Side-chain swaps in a nanobody against a Nocardia sigma factor domain protein

The target was the RNA polymerase sigma factor 70 region 4 type 2 domain-containing protein from Nocardia cyriacigeorgica.

Target sequence: MGGDTAPSPDDRVGIEQALSRLPQAYSLALRLRQTGISDEQLAMYLDIATESVTTFLCIAEDKLRAALAEGDGGQ

Starting nanobody, numbered sequentially along the chain: EVQLVESGGGLVQPGGSLRLSCAASGFTISGYYMAWFRQAPGKEREFVAESFDGGPPPYGASVVGRFTMSRDDSKNTVYLQMNSLRAEDTAVYYCAASKYPDDINGYAYWGQGTLVTVSS

Predicted complex (target, then binder):
């Protein structure tokens, strides 16, 4: 009986699909964060206040989580 | 029927102030990301601010320190207080709402926009 519900092995595909559905600034923020640039550099690329970076990223992560949950239920 | 209706735009001199409102109907703003964007003639749409709850909203670099976003759940309305206005703030200002990203722009609902003109 090999029909159990295994976790998706390809989280990268789901993450990319979810990122493509986010507003462009938020998906860019998450992609740039992975490169290790400073908050000041990130703020410059996003054209947001440097003091807003932490809050902007929190919102971006919440939006990504919501998009992943919607895609997970879309079957 | 879901609607977002912006109001409060108009003609103002540099250094002046305006308060924009965005009234929501057909849903309650509790639990939604509410956002302000603007689009100047010939330019791409620009992020202004976004709010979900509790914390201070993130702001665009060109407006920080001058604009303040707020929300009033009892009136189902969000606001943008715009102070120290400059000519480069001239744009159509849009309100947007998202609970889930479900279209290309990541916001399910958009208002019609309200025009702000800053001119001496």
């Amino acid at each position: 009986m090999g029909g159990d519900t295994a976790p998706s092995p390809d989280d990268r595909v789901g993450i990319e699909q979810a990122l493509s559905r986010l507003p462009q600034a938020y998906s860019l923020a998450l992609r740039l964060r992975q490169t290790g640039i400073s908050d000041e550099q990130l703020a410059m690329y996003l054209d947001i206040a440097t003091e807003s970076v932490t809050t902007f990223l929190c919102i971006a992560e919440d939006k990504l989580r919501a998009a992943l949950a919607e895609g997970d239920g879309g079957q | 029927e879901v609607q977002l209706v912006e109001s409060g735009g108009g003609l103002v001199q540099p250094g002046g102030s305006l308060r924009l409102s965005c009234a929501a109907s057909g849903f309650t703003i509790s639990g939604y990301y509410m956002a302000w964007f603007r689009q100047a003639p010939g330019k791409e749409r620009e992020f202004v601010a976004e709010s979900f709850d509790g914390g201070p909203p993130p702001y665009g670099a060109s407006v920080v320190g001058r604009f303040t976003m707020s929300r009033d759940d009892s009136k189902n309305t969000v606001y943008l207080q715009m102070n120290s206005l400059r000519a480069e703030d001239t744009a159509v200002y849009y309100c947007a709402a998202s609970k889930y990203p479900d279209d290309i722009n990541g916001y399910a609902y958009w208002g019609q926009g309200t025009l702000v003109t800053v001119s001496s």

Every structure and binding effect described here was computed, and none was measured.

1. The CDR3 swaps Y100V and I104N gave a mutant predicted to bind more tightly than the starting nanobody. Y100 had rested against target A66, whereas the smaller valine only grazed A66 and E70. Position 104 had no lasting contact before or after. Nearby, binder P101 gained packing against target K63, and binder D103 formed a salt bridge with target R21. The loop may have settled better, though neither swap could be credited alone. Both were carried forward as the baseline.

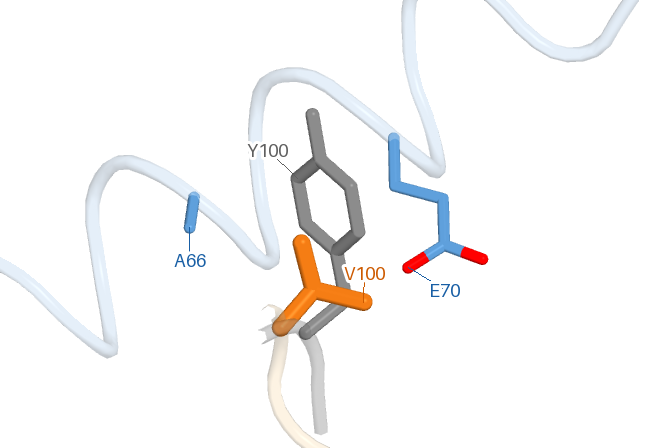
Y100V beside target A66 and E70, with the old side chain gray, the new one orange and target residues blue. Only one of the repeated predictions is pictured each time, with dashes for its possible hydrogen bonds; only those that persist from model to model count as bonds in the text.

2. With S98T and G106L in CDR3, predicted binding was far weaker than the baseline's, and the mutant could not be placed reliably. S98 had lightly touched target K63, and G106 had skimmed target R21, L22 and P23. The added bulk may have crowded this edge, or the loop may have needed glycine's flexibility.

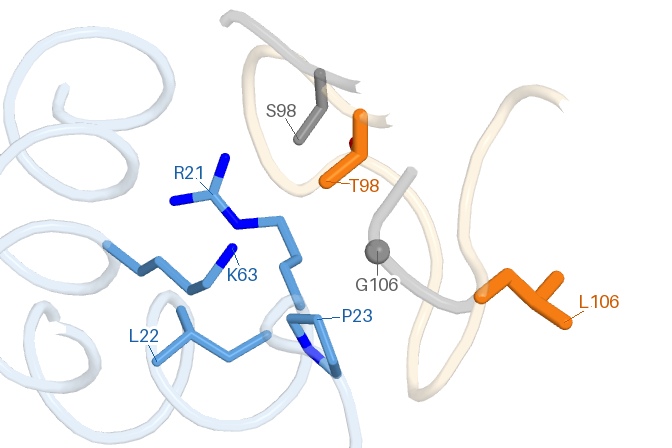
S98T and G106L with target R21, L22, P23 and K63.

3. The CDR2 mutant Y59H was predicted to bind far more weakly and gave no dependable complex. Y59 had made backbone hydrogen bonds with target A49 and S52. Histidine could in principle make these too, so the contacts did not explain the loss. The tyrosine ring may have helped hold the backbone in position.

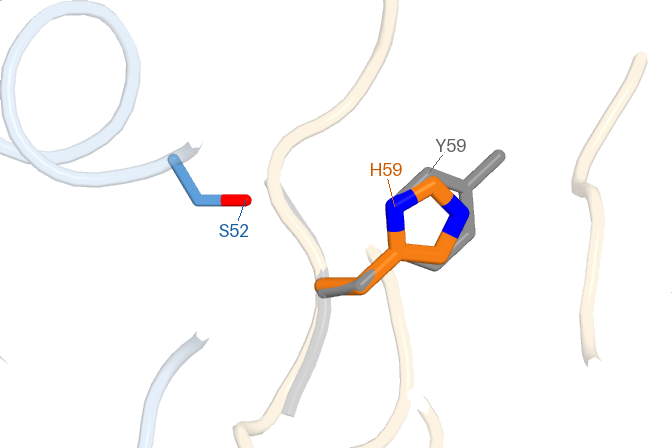
Y59H laid onto the baseline pose, near target S52.

4. Combining E50M in CDR2 with G106F in CDR3 weakened predicted binding greatly, leaving the binding mode uncertain. E50 had hydrogen-bonded to and packed against target Y26 while forming a salt bridge with target K63. Methionine cannot replace that carboxylate chemistry, although a large ring at 106, close to target P23, could also have been responsible.

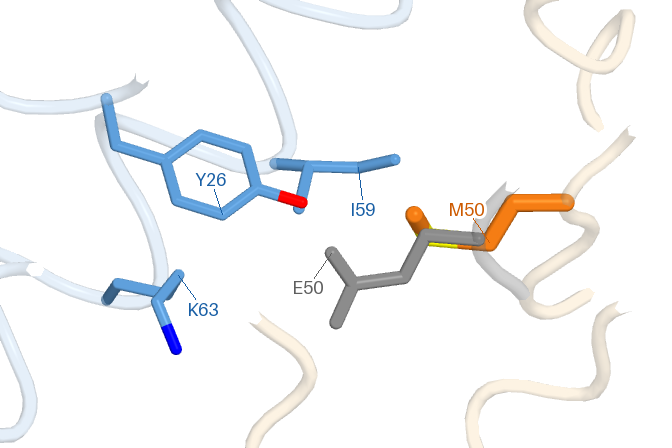
E50M with target Y26, I59 and K63.

5. Y59F in CDR2 and D102F in CDR3 left predicted binding about the same. F59 kept the backbone bonds to target A49 and S52, suggesting that the tyrosine hydroxyl was dispensable. D102 had brushed target R21, while F102 lay against target E70. Binder Y33 gained a hydrogen bond to target D62 but lost its packing on K63. Binder F52 gained contact with target T55 and C58, and binder P101 lost its hold on target R21. These shifts may have cancelled out, and neither swap was kept.

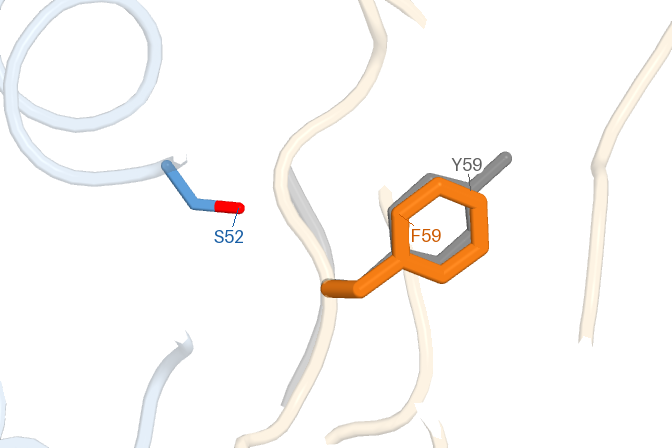
Y59F beside target S52.

6. The CDR3 pair D102G and Y107I was predicted to bind much more weakly, with no trustworthy placement. D102 had been marginal at target R21, but Y107 had packed against target P23. Aromatic faces suit proline rings, so isoleucine may have been a poor substitute. Glycine at 102 could also have loosened the loop.

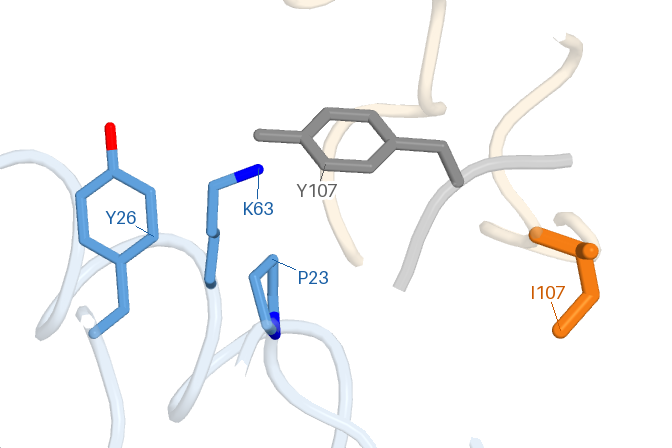
Y107I laid onto the baseline pose, with target P23, Y26 and K63.

7. P56V in CDR2 together with D103K in CDR3 made essentially no difference to predicted binding. Either residue at 56 only grazed target T55. Reversing the charge at 103 removed the salt bridge to target R21, and the lysine found no steady partner. That bridge therefore seemed to contribute little. The baseline stayed unchanged.

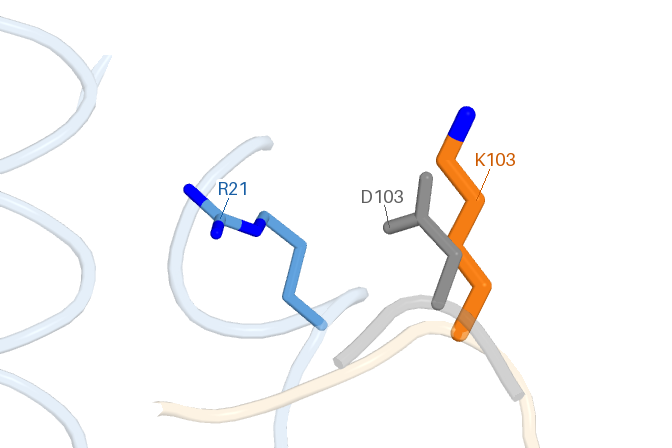
D103K with target R21.

8. The single CDR2 swap P58Y made predicted binding far weaker, and no convincing complex emerged. P58 had nestled against T55, F56 and I59 on a target helix. Proline offers a compact nonpolar surface and restrains the backbone, and tyrosine probably disturbed the fit, the loop shape or both.

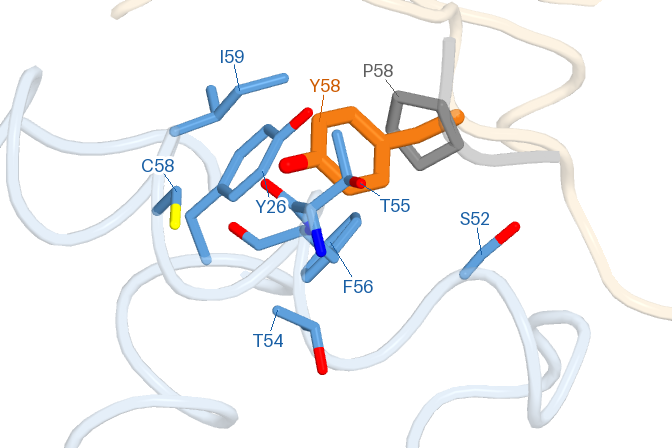
P58Y laid onto the baseline pose, among target residues including S52, T55, F56 and I59.

9. With Y33Q in CDR1, the nanobody was predicted to bind more tightly. Tyrosine had packed against target I59 and K63. Glutamine kept the K63 packing and added a hydrogen bond to it, an interaction well suited to an amide oxygen facing lysine. Binder E50 also gained packing against target I59, and binder F52 against target T55 and C58. The slimmer side chain may thus have supplied a polar partner while letting CDR2 approach the helix. Y33Q joined Y100V and I104N in the baseline.

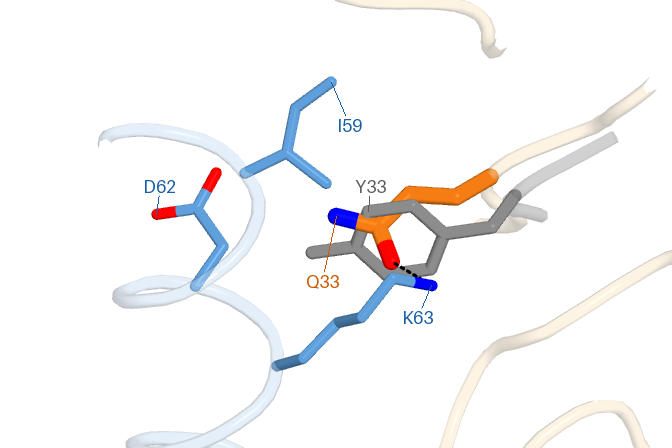
Y33Q with target I59, D62 and K63.

10. P101I in CDR3 was predicted to bind more weakly than this new baseline. Proline had made a backbone hydrogen bond to target R21 and fitted against R21, L22, K63 and A67, spanning a loop and the neighbouring helices. Isoleucine merely brushed target E70. Binder Q33 also lost its packing on target K63, and binder V100 lost the packing it had by then acquired on target E70. The proline's shape appeared to matter more than hydrophobicity alone.

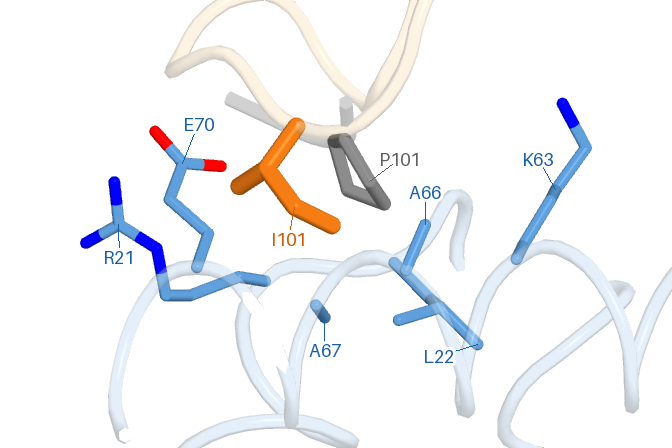
P101I with target R21, L22, K63, A66, A67 and E70.

11. Y59V in CDR2 and N105I in CDR3 produced a large drop in predicted binding. V59 retained the backbone bonds to target A49 and S52, and position 105 still only skimmed target P23. Binder V100 and P101 gained packing on target K63 and E70, respectively. However, V100 lost its packing on E70, P101 its hydrogen bond to target R21, and binder E50 its packing on target I59. The swapped residues' own contacts did not account for the drop, which suggested an indirect effect on how the loops sat.

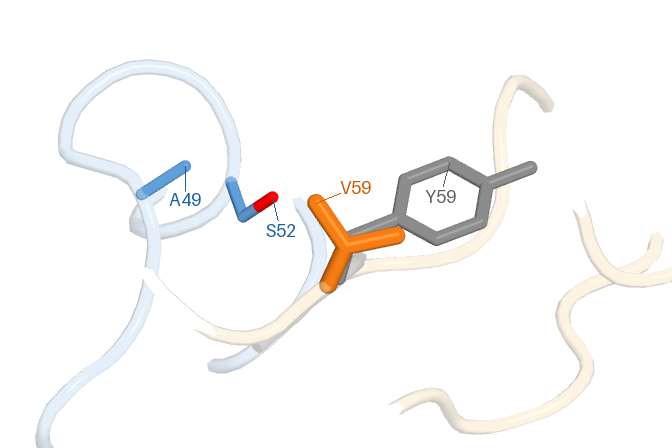
Y59V with target A49 and S52.

12. The mutant carrying P57S in CDR2 and V100K in CDR3 was predicted to bind far more weakly. P57 had lightly touched target S52 and T55, and serine reached only S52. Position 100 exchanged packing on target E70 for packing and a salt bridge with target D62. Meanwhile, binder P101 lost its hydrogen bond to target R21 and its packing on L22, and binder Q33 no longer packed against target K63. The new charge pair may have drawn CDR3 out of place, though losing proline's rigidity at 57 could also have contributed.

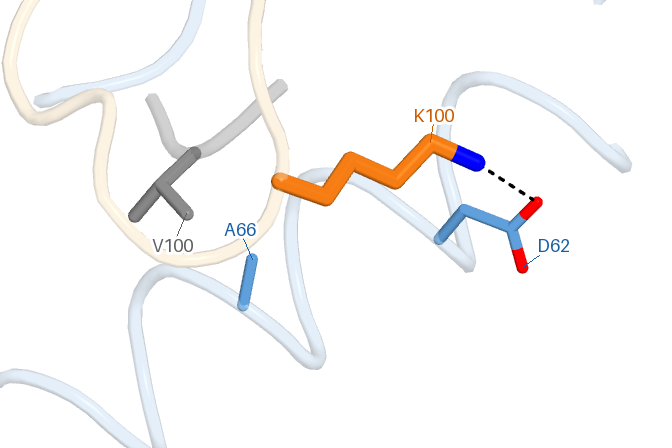
V100K with target D62 and A66, the old binder laid onto the new pose.

13. The adjacent CDR3 swaps V100Q and P101F weakened predicted binding. Q100 only grazed target A66 and E70, where valine had packed against E70. F101 lay against those same residues instead of taking up proline's contacts with target R21, L22, K63 and A67. As with isoleucine, a larger hydrophobic residue seemed unable to use the site that proline occupied.

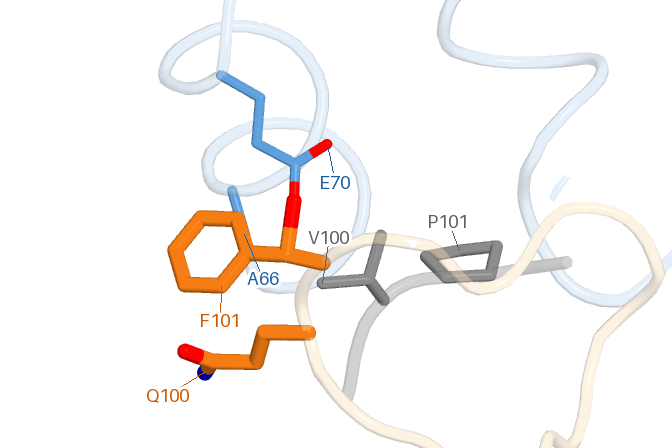
V100Q and P101F with target A66 and E70, the old binder laid onto the new pose.

14. The CDR2 charge reversal E50K was predicted to bind far more weakly and yielded no reliable pose. Glutamate had formed a salt bridge with target K63, hydrogen-bonded to Y26 and packed against Y26 and I59. Lysine would have put a positive charge beside K63. This isolated swap supported a need for the acid, consistent with the earlier mutant containing E50M.

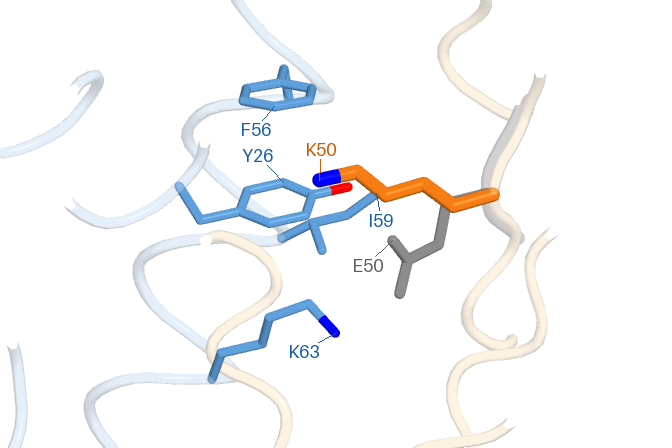
E50K laid onto the baseline pose, with target Y26, F56, I59 and K63.

15. When Y59R in CDR2 was paired with Y107V in CDR3, predicted binding fell sharply and the nanobody's position became uncertain. Y59 had supplied backbone bonds to target A49 and S52, and Y107 had covered target P23. Both swaps removed aromatic rings, and their effects could not be separated. Among the replacements at 59, only phenylalanine had appeared in a mutant that held level.

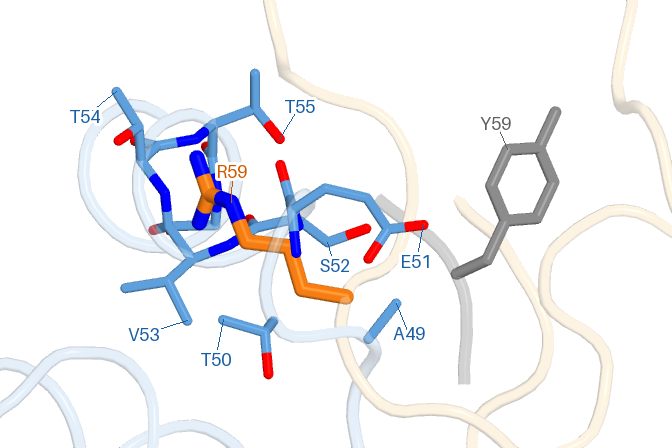
Y59R laid onto the baseline pose, along target residues A49 through F56.

16. S98Y and N105T in CDR3 gave a nanobody predicted to bind more weakly. Where serine had scarcely reached target K63, Y98 packed against both K63 and P23. T105 lost the asparagine's faint contact with target P23. Binder P101, however, gave up its hydrogen bond to target R21 and its packing on L22 and K63. The new ring may have won its contacts by displacing a more valuable residue.

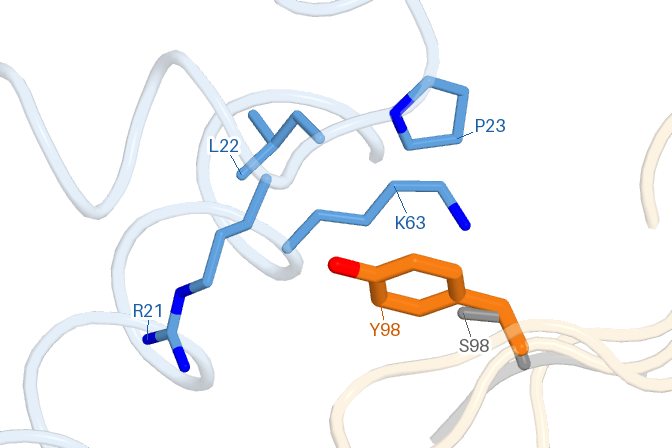
S98Y with target R21, L22, P23 and K63.

17. Predicted binding was far weaker for P58M in CDR2, and the complex could not be modelled with confidence. In the baseline, P58 had sat against target S52, F56 and I59. Flexible, nonpolar methionine fared as poorly as tyrosine had, again suggesting a need for proline's compact ring or its backbone constraint.

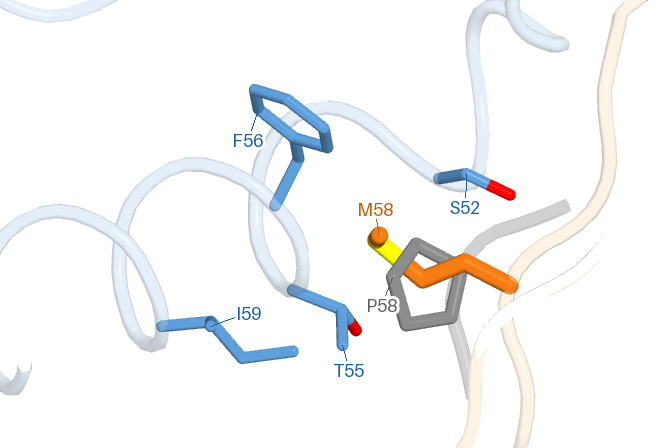
P58M with target S52, T55, F56 and I59.

The best design was mutant 9, carrying Y33Q, Y100V and I104N. It was predicted to bind far more tightly than the starting nanobody, with a confidently modelled interface.

Final sequence: EVQLVESGGGLVQPGGSLRLSCAASGFTISGYQMAWFRQAPGKEREFVAESFDGGPPPYGASVVGRFTMSRDDSKNTVYLQMNSLRAEDTAVYYCAASKVPDDNNGYAYWGQGTLVTVSS

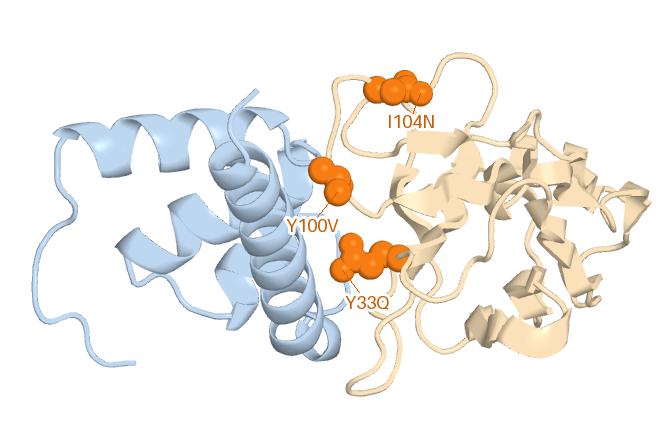
The whole final complex, with the target pale blue, the binder pale orange and the side chains changed by Y33Q, Y100V and I104N as orange spheres.

For this target, the predictions favored polar partners around its K63: an acid at binder position 50, also bonding to target Y26, and glutamine rather than tyrosine at 33. They favored proline at binder 58, against target F56 and I59, and at binder 101, between target R21, L22, K63 and A67. Tyrosine or phenylalanine suited binder 59, whose backbone bonded to target A49 and S52. Support for binder V100, N104, an aromatic ring at 107 and small residues at 98 and 106 came only from paired swaps. Binder F52 packed along the target helix, and framework F47, A61 and V64 met the target's D47 to A49 loop, but these were never varied.

The predictions argued against reversing the charge at binder 50, replacing the prolines at 58 and 101 with larger hydrophobic residues, and adding a salt bridge or extra packing at the expense of the contacts made by binder P101.